Q: Which surface of the bacterial chemotaxis protein CheY does this nanobody cover?

Target: MPINKVLVVDDSPTELANIESIVSDAGCLVLTATNGQEALTKAKTEKPDLIFLDIVMPDQDGFSTCRELAGDTDTKNIPVVFVTSKNQKADRVWAQMQGAKGYITKPYSSNEIIDQIKSFQ

Starting nanobody: QVKLEESGGGLVQAGGSLRLSCAASERSVIKYLMAWFRQAPGAEREFVAVITGNGGSKYYADSVKGRFTISRDNAKVTVYLQMNNLKREDTAVYFCAVSKRDSGPTEPEYYDYWGQGTQVTVSS

Structure prediction before any mutation:
């Protein structure tokens, strides 16, 4: 299944702009969200092929957002890859338990994002 | 506003078992993370175990993995810690905690509400 539409989620405008640029340059249509609730809404309405998701966000954090996506029949098949500053072993294990299909720590290279997109092709 | 009350602590011989309970005062807690931390004299508070609101995910510190089991009963708004094969190094005050956020399941700074603790003492 080709990855054509990608949702990127981060509450930081700088971080959001950076990953948006990389994904757009990779040839994908990019949707953005700045919080977990917006991400849940757009995942249901826009049906992206892949979600890049930050963990630390105000109100609805990324782990709980990922768990809700995985528990909803409308979104449970959309792969979620965390892109986050949290880098402990426990964070990676917890991410996997919430249903994440990938985990990229900040700072990241463009190739890490591109390789993740390719891995779901 | 949320109050947490631990119980079930006490003195136990090495190799023995205890079951800790933590009851929450508000039903809103049933959707949040609940965790156990512990603090030995002169040490910093350390993570023991965490469980999601629906009980679907559990995570344990390496030092207790295989010996301790976290569980919850949302009808009673209570989290439990079954502690088996206790060792002298398990001696500590055990704290129940609740986090509205999932961002740091093992990190105390992410937990919003804390109990006053219950003493567990493991003798030889």
């Amino acid at each position: 299944m080709p990855i054509n539409k990608v949702l990127v989620v981060d509450d930081s405008p700088t971080e959001l702009a950076n990953i948006e640029s990389i994904v757009s340059d990779a040839g994908c249509l990019v949707l953005t969200a700045t919080n977990g609730q917006e991400a849940l809404t757009k995942a249901k309405t826009e049906k992206p092929d892949l979600i890049f998701l930050d963990i630390v966000m105000p109100d609805q954090d990324g782990f709980s957002t990922c768990r809700e996506l995985a528990g909803d029949t409308d979104t449970k098949n959309i792969p979620v890859v965390f892109v986050t500053s949290k880098n402990q072993k426990a964070d990676r294990v917890w991410a996997q338990m919430q249903g994440a299909k990938g985990y990229i720590t900040k700072p990241y290279s463009s190739n890490e994002i591109i390789d993740q997109i390719k891995s779901f092709q | 506003q949320v109050k947490l009350e631990e119980s079930g602590g006490g003195l136990v011989q090495a190799g023995g078992s205890l079951r800790l309970s933590c009851a929450a005062s508000e039903r809103s807690v049933i959707k949040y993370l609940m965790a156990w931390f512990r603090q030995a004299p002169g040490a910093e508070r350390e993570f023991v175990a965490v469980i999601t609101g629906n009980g679907g995910s559990k995570y344990y510190a390496d030092s207790v993995k295989g010996r301790f089991t976290i569980s919850r009963d949302n009808a009673k708004v209570t989290v439990y810690l079954q502690m088996n094969n206790l060792k002298r190094e398990d001696t500590a005050v055990y704290f129940c905690a609740v986090s509205k956020r999932d961002s740091g399941p093992t990190e105390p700074e992410y937990y919003d509400y804390w109990g006053q603790g219950t003493q567990v003492t493991v003798s030889s």

A: It covers two helices and their neighboring loops. The target's F63 and W94 form an aromatic patch, bordered by the charged D61, R67, K86 and D91. The binder reaches it mainly through CDR2 and CDR3, numbered here sequentially along the chain. The structures and all effects on binding are a model's predictions, plausible perhaps, but not measurements. Each mutant is compared with the reference, the best design up to that point.

Q: What happens with Y59→K and R101→Y in the binder? Y59 lies against the target's A90, V93, W94 and M97, while R101 only grazes the target's D61.

A: The predicted effect is strongly negative, and the model cannot place this mutant reliably. Lysine probably covers that nonpolar helix face poorly compared with an aromatic ring, though either substitution could be responsible.

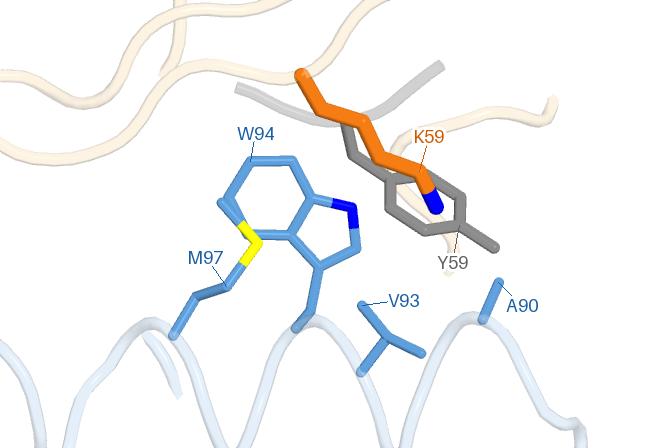
Y59→K beside the target's A90, V93, W94 and M97, with the old side chain gray, the new one orange and target residues blue. These views use one predicted model apiece and draw its polar contacts as dashes; the description keeps to bonds found in a majority of the models.

Q: E107 in CDR3 forms a salt bridge with the target's K86 and a hydrogen bond with Q88, but also sits near the like-charged D91. What about E107→N?

A: It is expected to hurt badly, and no dependable binding geometry emerges. Asparagine is shorter and neutral, so the likely lesson is that reaching K86 matters more than relieving repulsion from D91.

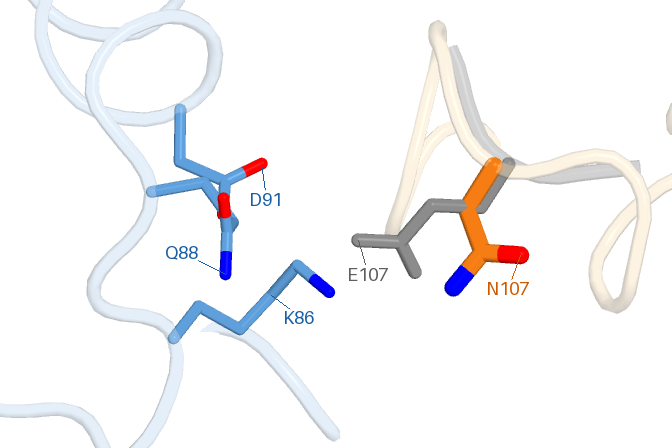
E107→N with the target's K86, Q88 and D91.

Q: Take T52→N, D102→E and S103→A. In CDR2, T52 touches the target's R67 and W94. In CDR3, D102 forms a salt bridge with R67, rests on F63, and hydrogen-bonds to W94 and, through backbone, to the like-charged D61. S103 has a backbone hydrogen bond with the target's K86.

A: This mutant is more likely to bind, by the model, and becomes the reference with all three substitutions. N52 touches only W94. E102 keeps the aspartate's favorable contacts while its charge sits farther from D61, and A103 trades the K86 bond for contact with D61. The binder's S57 also gains the target's M97. Reduced repulsion may contribute, but no single substitution can take the credit.

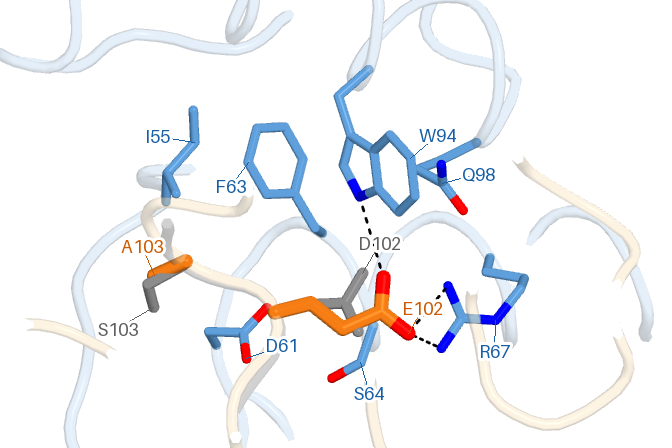
D102→E and S103→A near the target's D61, F63, R67 and W94.

Q: How do S57→E, G104→N and Y110→F fare? The binder's S57 touches the target's W94 and M97 and hydrogen-bonds to Q98. In CDR3, G104 brushes the target's F63 and K86, and Y110 brushes V56 and K86.

A: They make binding far less likely, by the model, leaving the complex too uncertain to read. A charge beside W94 or a side chain in place of glycine could each be disruptive, and the lost tyrosine hydroxyl cannot be judged separately.

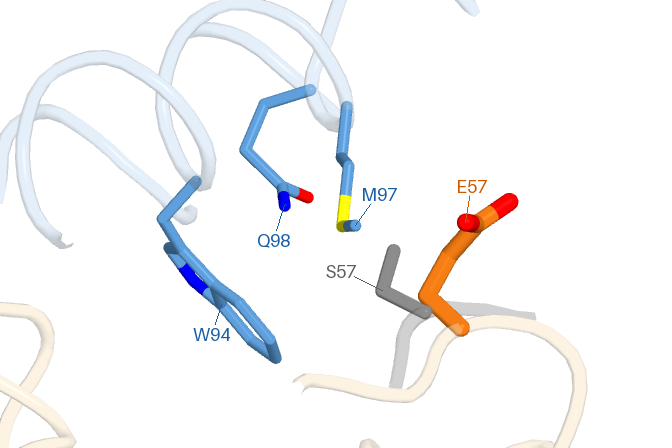
S57→E laid onto the reference's pose, with the target's W94, M97 and Q98.

Q: And G104→Q alone, given that this glycine only skims the target's F63 and K86?

A: The predicted effect is severely negative, with no reliable placement on the target. The glycine's light contacts don't explain that. It may allow a backbone bend that other residues resist, or occupy a spot with no room for a side chain.

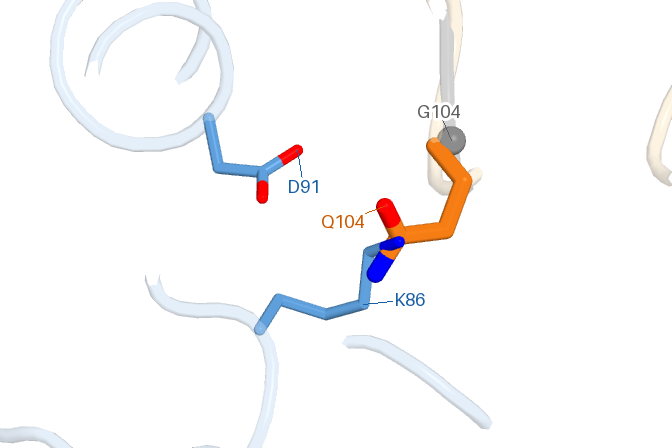
G104→Q laid onto the reference's pose, with the target's K86 and D91.

Q: Its neighbor A103 rests against the target's D61. What does A103→F do?

A: It is expected to hurt. The ring reaches the target's I55 and V56 while still touching D61, so added contact is no guarantee of improvement. Its bulk may crowd the loop or shield the D61 carboxylate from water.

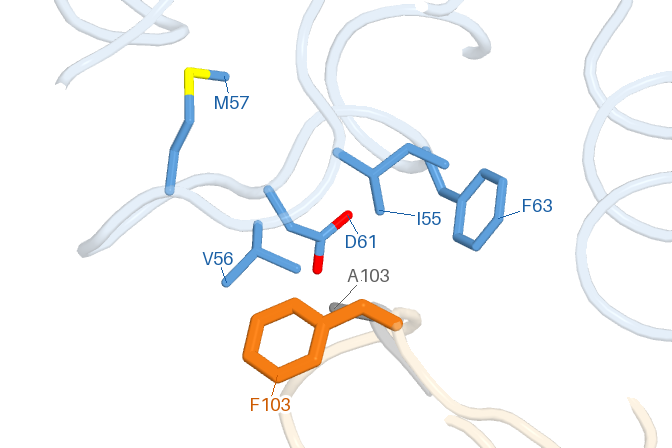
A103→F with the target's I55, V56, M57, D61 and F63.

Q: Consider L33→F, S57→F and G104→L in the binder. L33 in CDR1 touches the target's W94, S57 meets W94, M97 and Q98, and G104 sits lightly by F63 and K86.

A: By the model, this mutant is much less likely to bind, and its position on the target is unresolved. All three substitutions add bulk. Losing the glycine may be enough, as it is with G104→Q, so this says little about either phenylalanine.

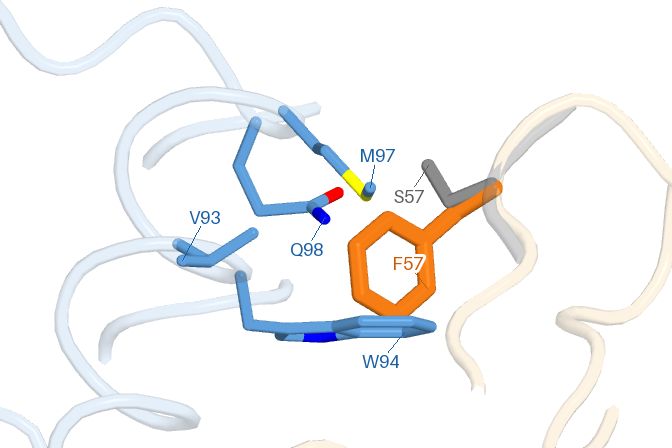
S57→F laid onto the reference's pose, with the target's V93, W94, M97 and Q98.

Q: What about I30→S, K31→R and N52→S? The first two, in CDR1, have no lasting contact with the target, and N52 touches its W94.

A: The predicted effect is about neutral, so the reference stays. S30 and R31 remain off the interface, S52 still touches W94, and the binder's R101 picks up the target's D59. These positions seem tolerant, unless opposing effects cancel.

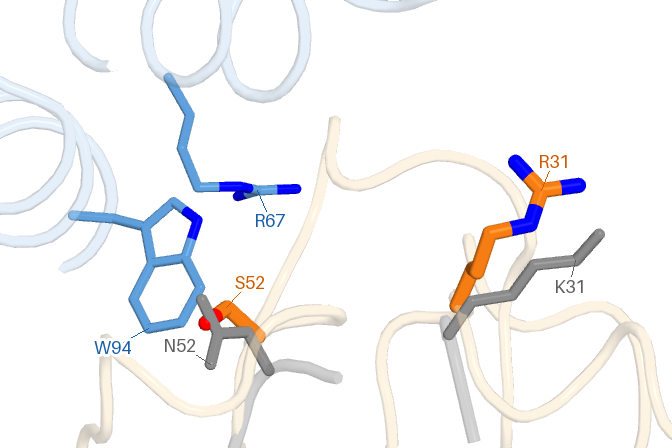
N52→S and K31→R, with the target's R67 and W94.

Q: Neither N54 in CDR2 nor S99 in CDR3 touches the target consistently. What comes of N54→D and S99→A?

A: The pair is expected to help, and both carry into the new reference. Neither new residue makes steady contact either, so direct contacts don't account for the gain. An effect on loop shape or overall charge is possible.

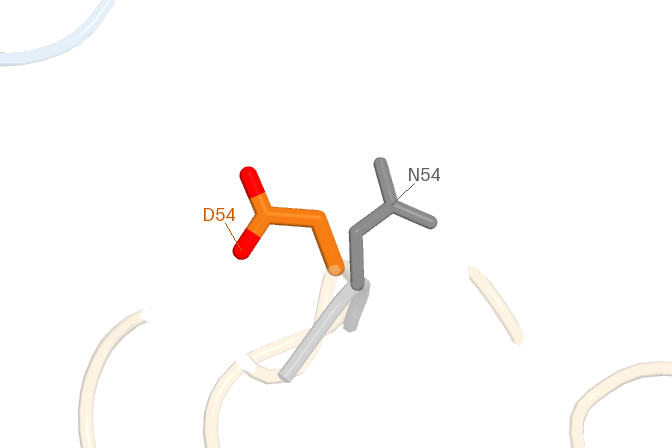
N54→D, with no target residue close enough to be drawn.

Q: Now Y59→H, R101→T and E102→D. In this reference, the binder's Y59 covers the target's A90, V93 and W94. R101 hydrogen-bonds to the target's M57 backbone and touches D59 and D61. E102 engages F63, R67 and W94, has its backbone bond with D61, and again lies near that residue's charge.

A: The predicted effect is negative. H59 loses A90, T101 merely grazes D61, and D102 keeps only its relationship with D61, losing F63, W94 and the R67 salt bridge. The three shorter side chains probably loosen the interface together. Aspartate makes those lost contacts in the starting design, so its length alone is not the explanation.

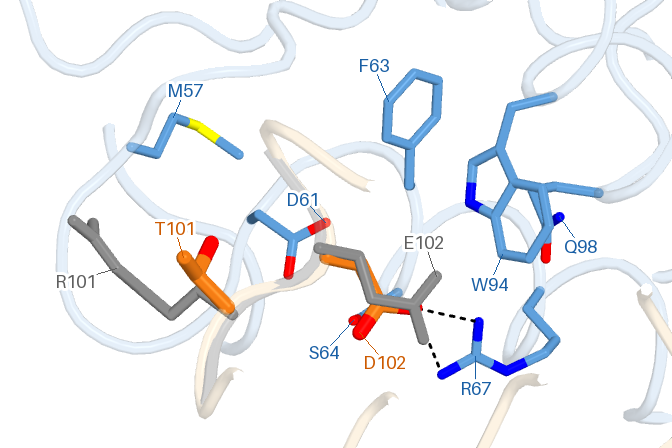
E102→D and R101→T near the target's M57, D61, F63, R67 and W94.

Q: How about Y59→V, A103→K and G104→D? The binder's Y59 lies over the target's A90, V93 and W94. A103 now has only faint contacts, including V56, D61 and K86, and G104 just brushes K86.

A: These are expected to hurt greatly, and the model finds no convincing complex. The mutant removes a ring, lengthens a small side chain and replaces the sensitive glycine. Any of these might be costly, and their shares cannot be separated.

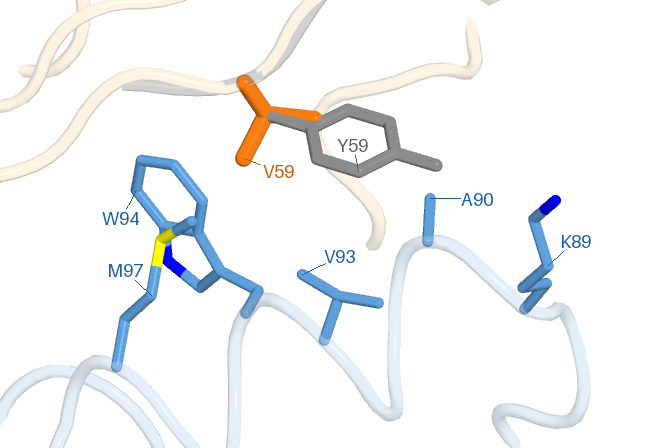
Y59→V laid onto the reference's pose, with the target's A90, V93, W94 and M97.

Q: P105 in CDR3 sits against the target's F63 and W94, while E107 pairs with K86, touches Q88 and lies near D91. What follows from P105→S with E107→N?

A: Binding is far less likely, by the model, and the arrangement of the two chains is uncertain. Serine gives up proline's rigidity and nonpolar ring, but E107→N is very damaging by itself in the starting design, so the proline's role isn't isolated here.

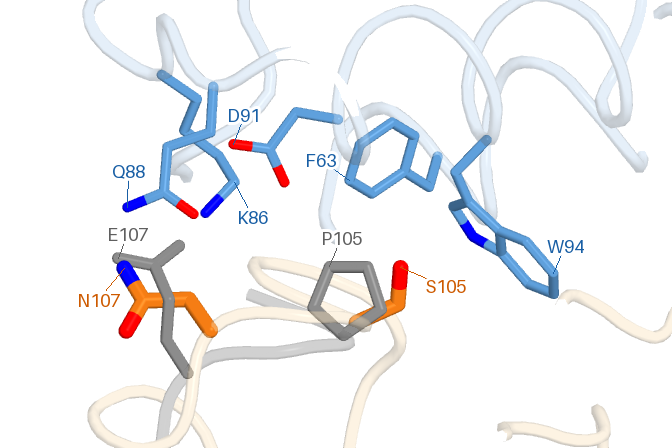
P105→S and E107→N with the target's F63, K86, Q88, D91 and W94.

Q: And R101→N? That binder arginine hydrogen-bonds to the target's M57 backbone and leans on D59 and D61.

A: The predicted effect is positive, and this mutant becomes the reference. N101 hydrogen-bonds to the backbones of both M57 and D59 on the target and still touches D61, while the binder's A103 settles against the target's V56. A compact amide seems to fit this loop's exposed backbone better than a long, flexible arginine, despite the acidic residues nearby.

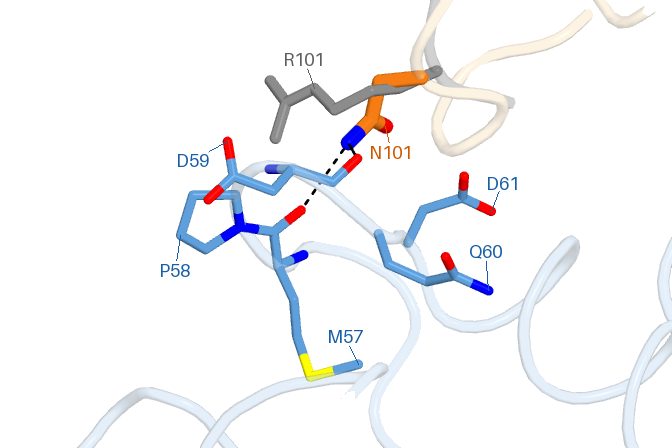
R101→N with the target's M57, P58, D59, Q60 and D61.

Q: What does P105→R do, where the binder's proline meets the target's F63 and W94?

A: It is expected to hurt a great deal. Yet R105 keeps both aromatic contacts, hydrogen-bonds to the target's A90 backbone and forms a salt bridge with D91, and the binder's E107 is no longer close to D91. These contacts look favorable and don't explain the result. Proline may hold CDR3 in a shape that arginine cannot maintain.

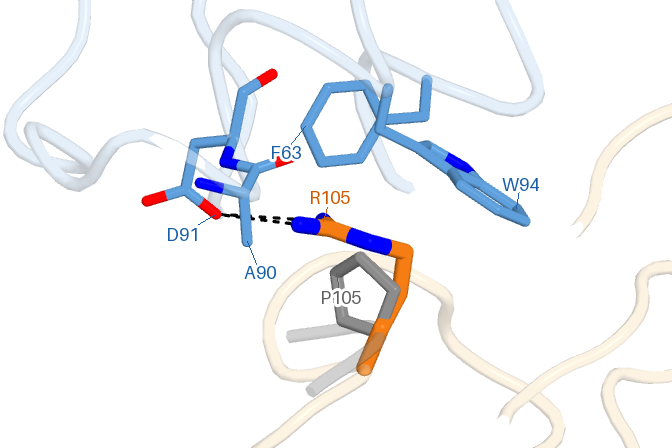
P105→R with the target's F63, A90, D91 and W94.

Q: K58 in CDR2 makes only glancing contact with the target's W94 and M97. What about K58→R?

A: The model predicts essentially no change, and the substitution is not kept. R58 skims the same two residues, as might be expected when one long, positive side chain replaces another at the rim.

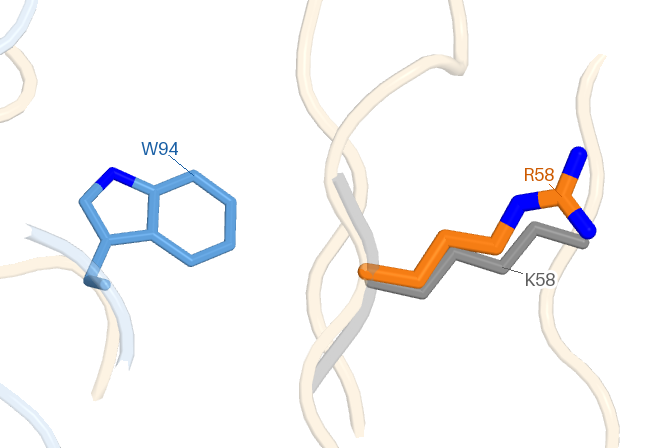
K58→R with the target's W94.

Q: Which design comes out best overall?

A: The one carrying T52→N, N54→D, S99→A, R101→N, D102→E and S103→A. By the model, it is far more likely to bind than the starting nanobody, and its interface is predicted with confidence.

Final nanobody: QVKLEESGGGLVQAGGSLRLSCAASERSVIKYLMAWFRQAPGAEREFVAVINGDGGSKYYADSVKGRFTISRDNAKVTVYLQMNNLKREDTAVYFCAVAKNEAGPTEPEYYDYWGQGTQVTVSS

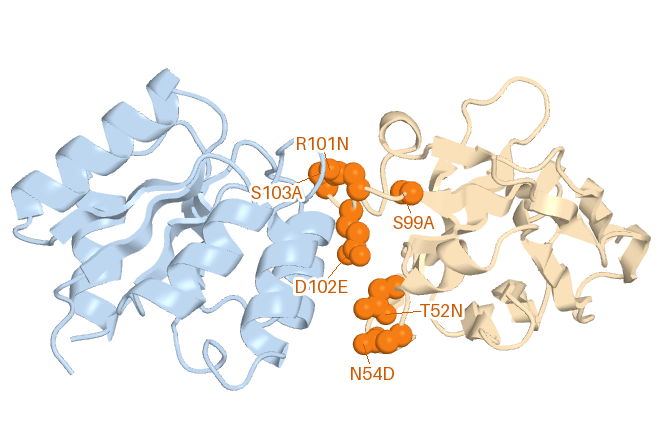
The whole final complex, with the target pale blue, the binder pale orange and side chains that differ from the start as orange spheres.

Q: So what does this target want from a binder?

A: The predictions favor enclosing the target's W94 with the binder's L33, V50, N52, S57, Y59 and P105. Tyrosine at 59 also covers the target's A90 and V93, and a small polar residue at 57 reaches Q98, although both positions are varied only alongside others.

In CDR3, they favor asparagine at 101 for the backbone of the target's M57 and D59, an acid at 102 for R67, a small residue at 103, and glutamate at 107 for K86. Glycine at 104 and proline at 105 seem to support the loop's fit. The predictions argue against replacing those two, neutralizing 107 or putting a bulky ring at 103, even when a larger side chain offers extra contacts.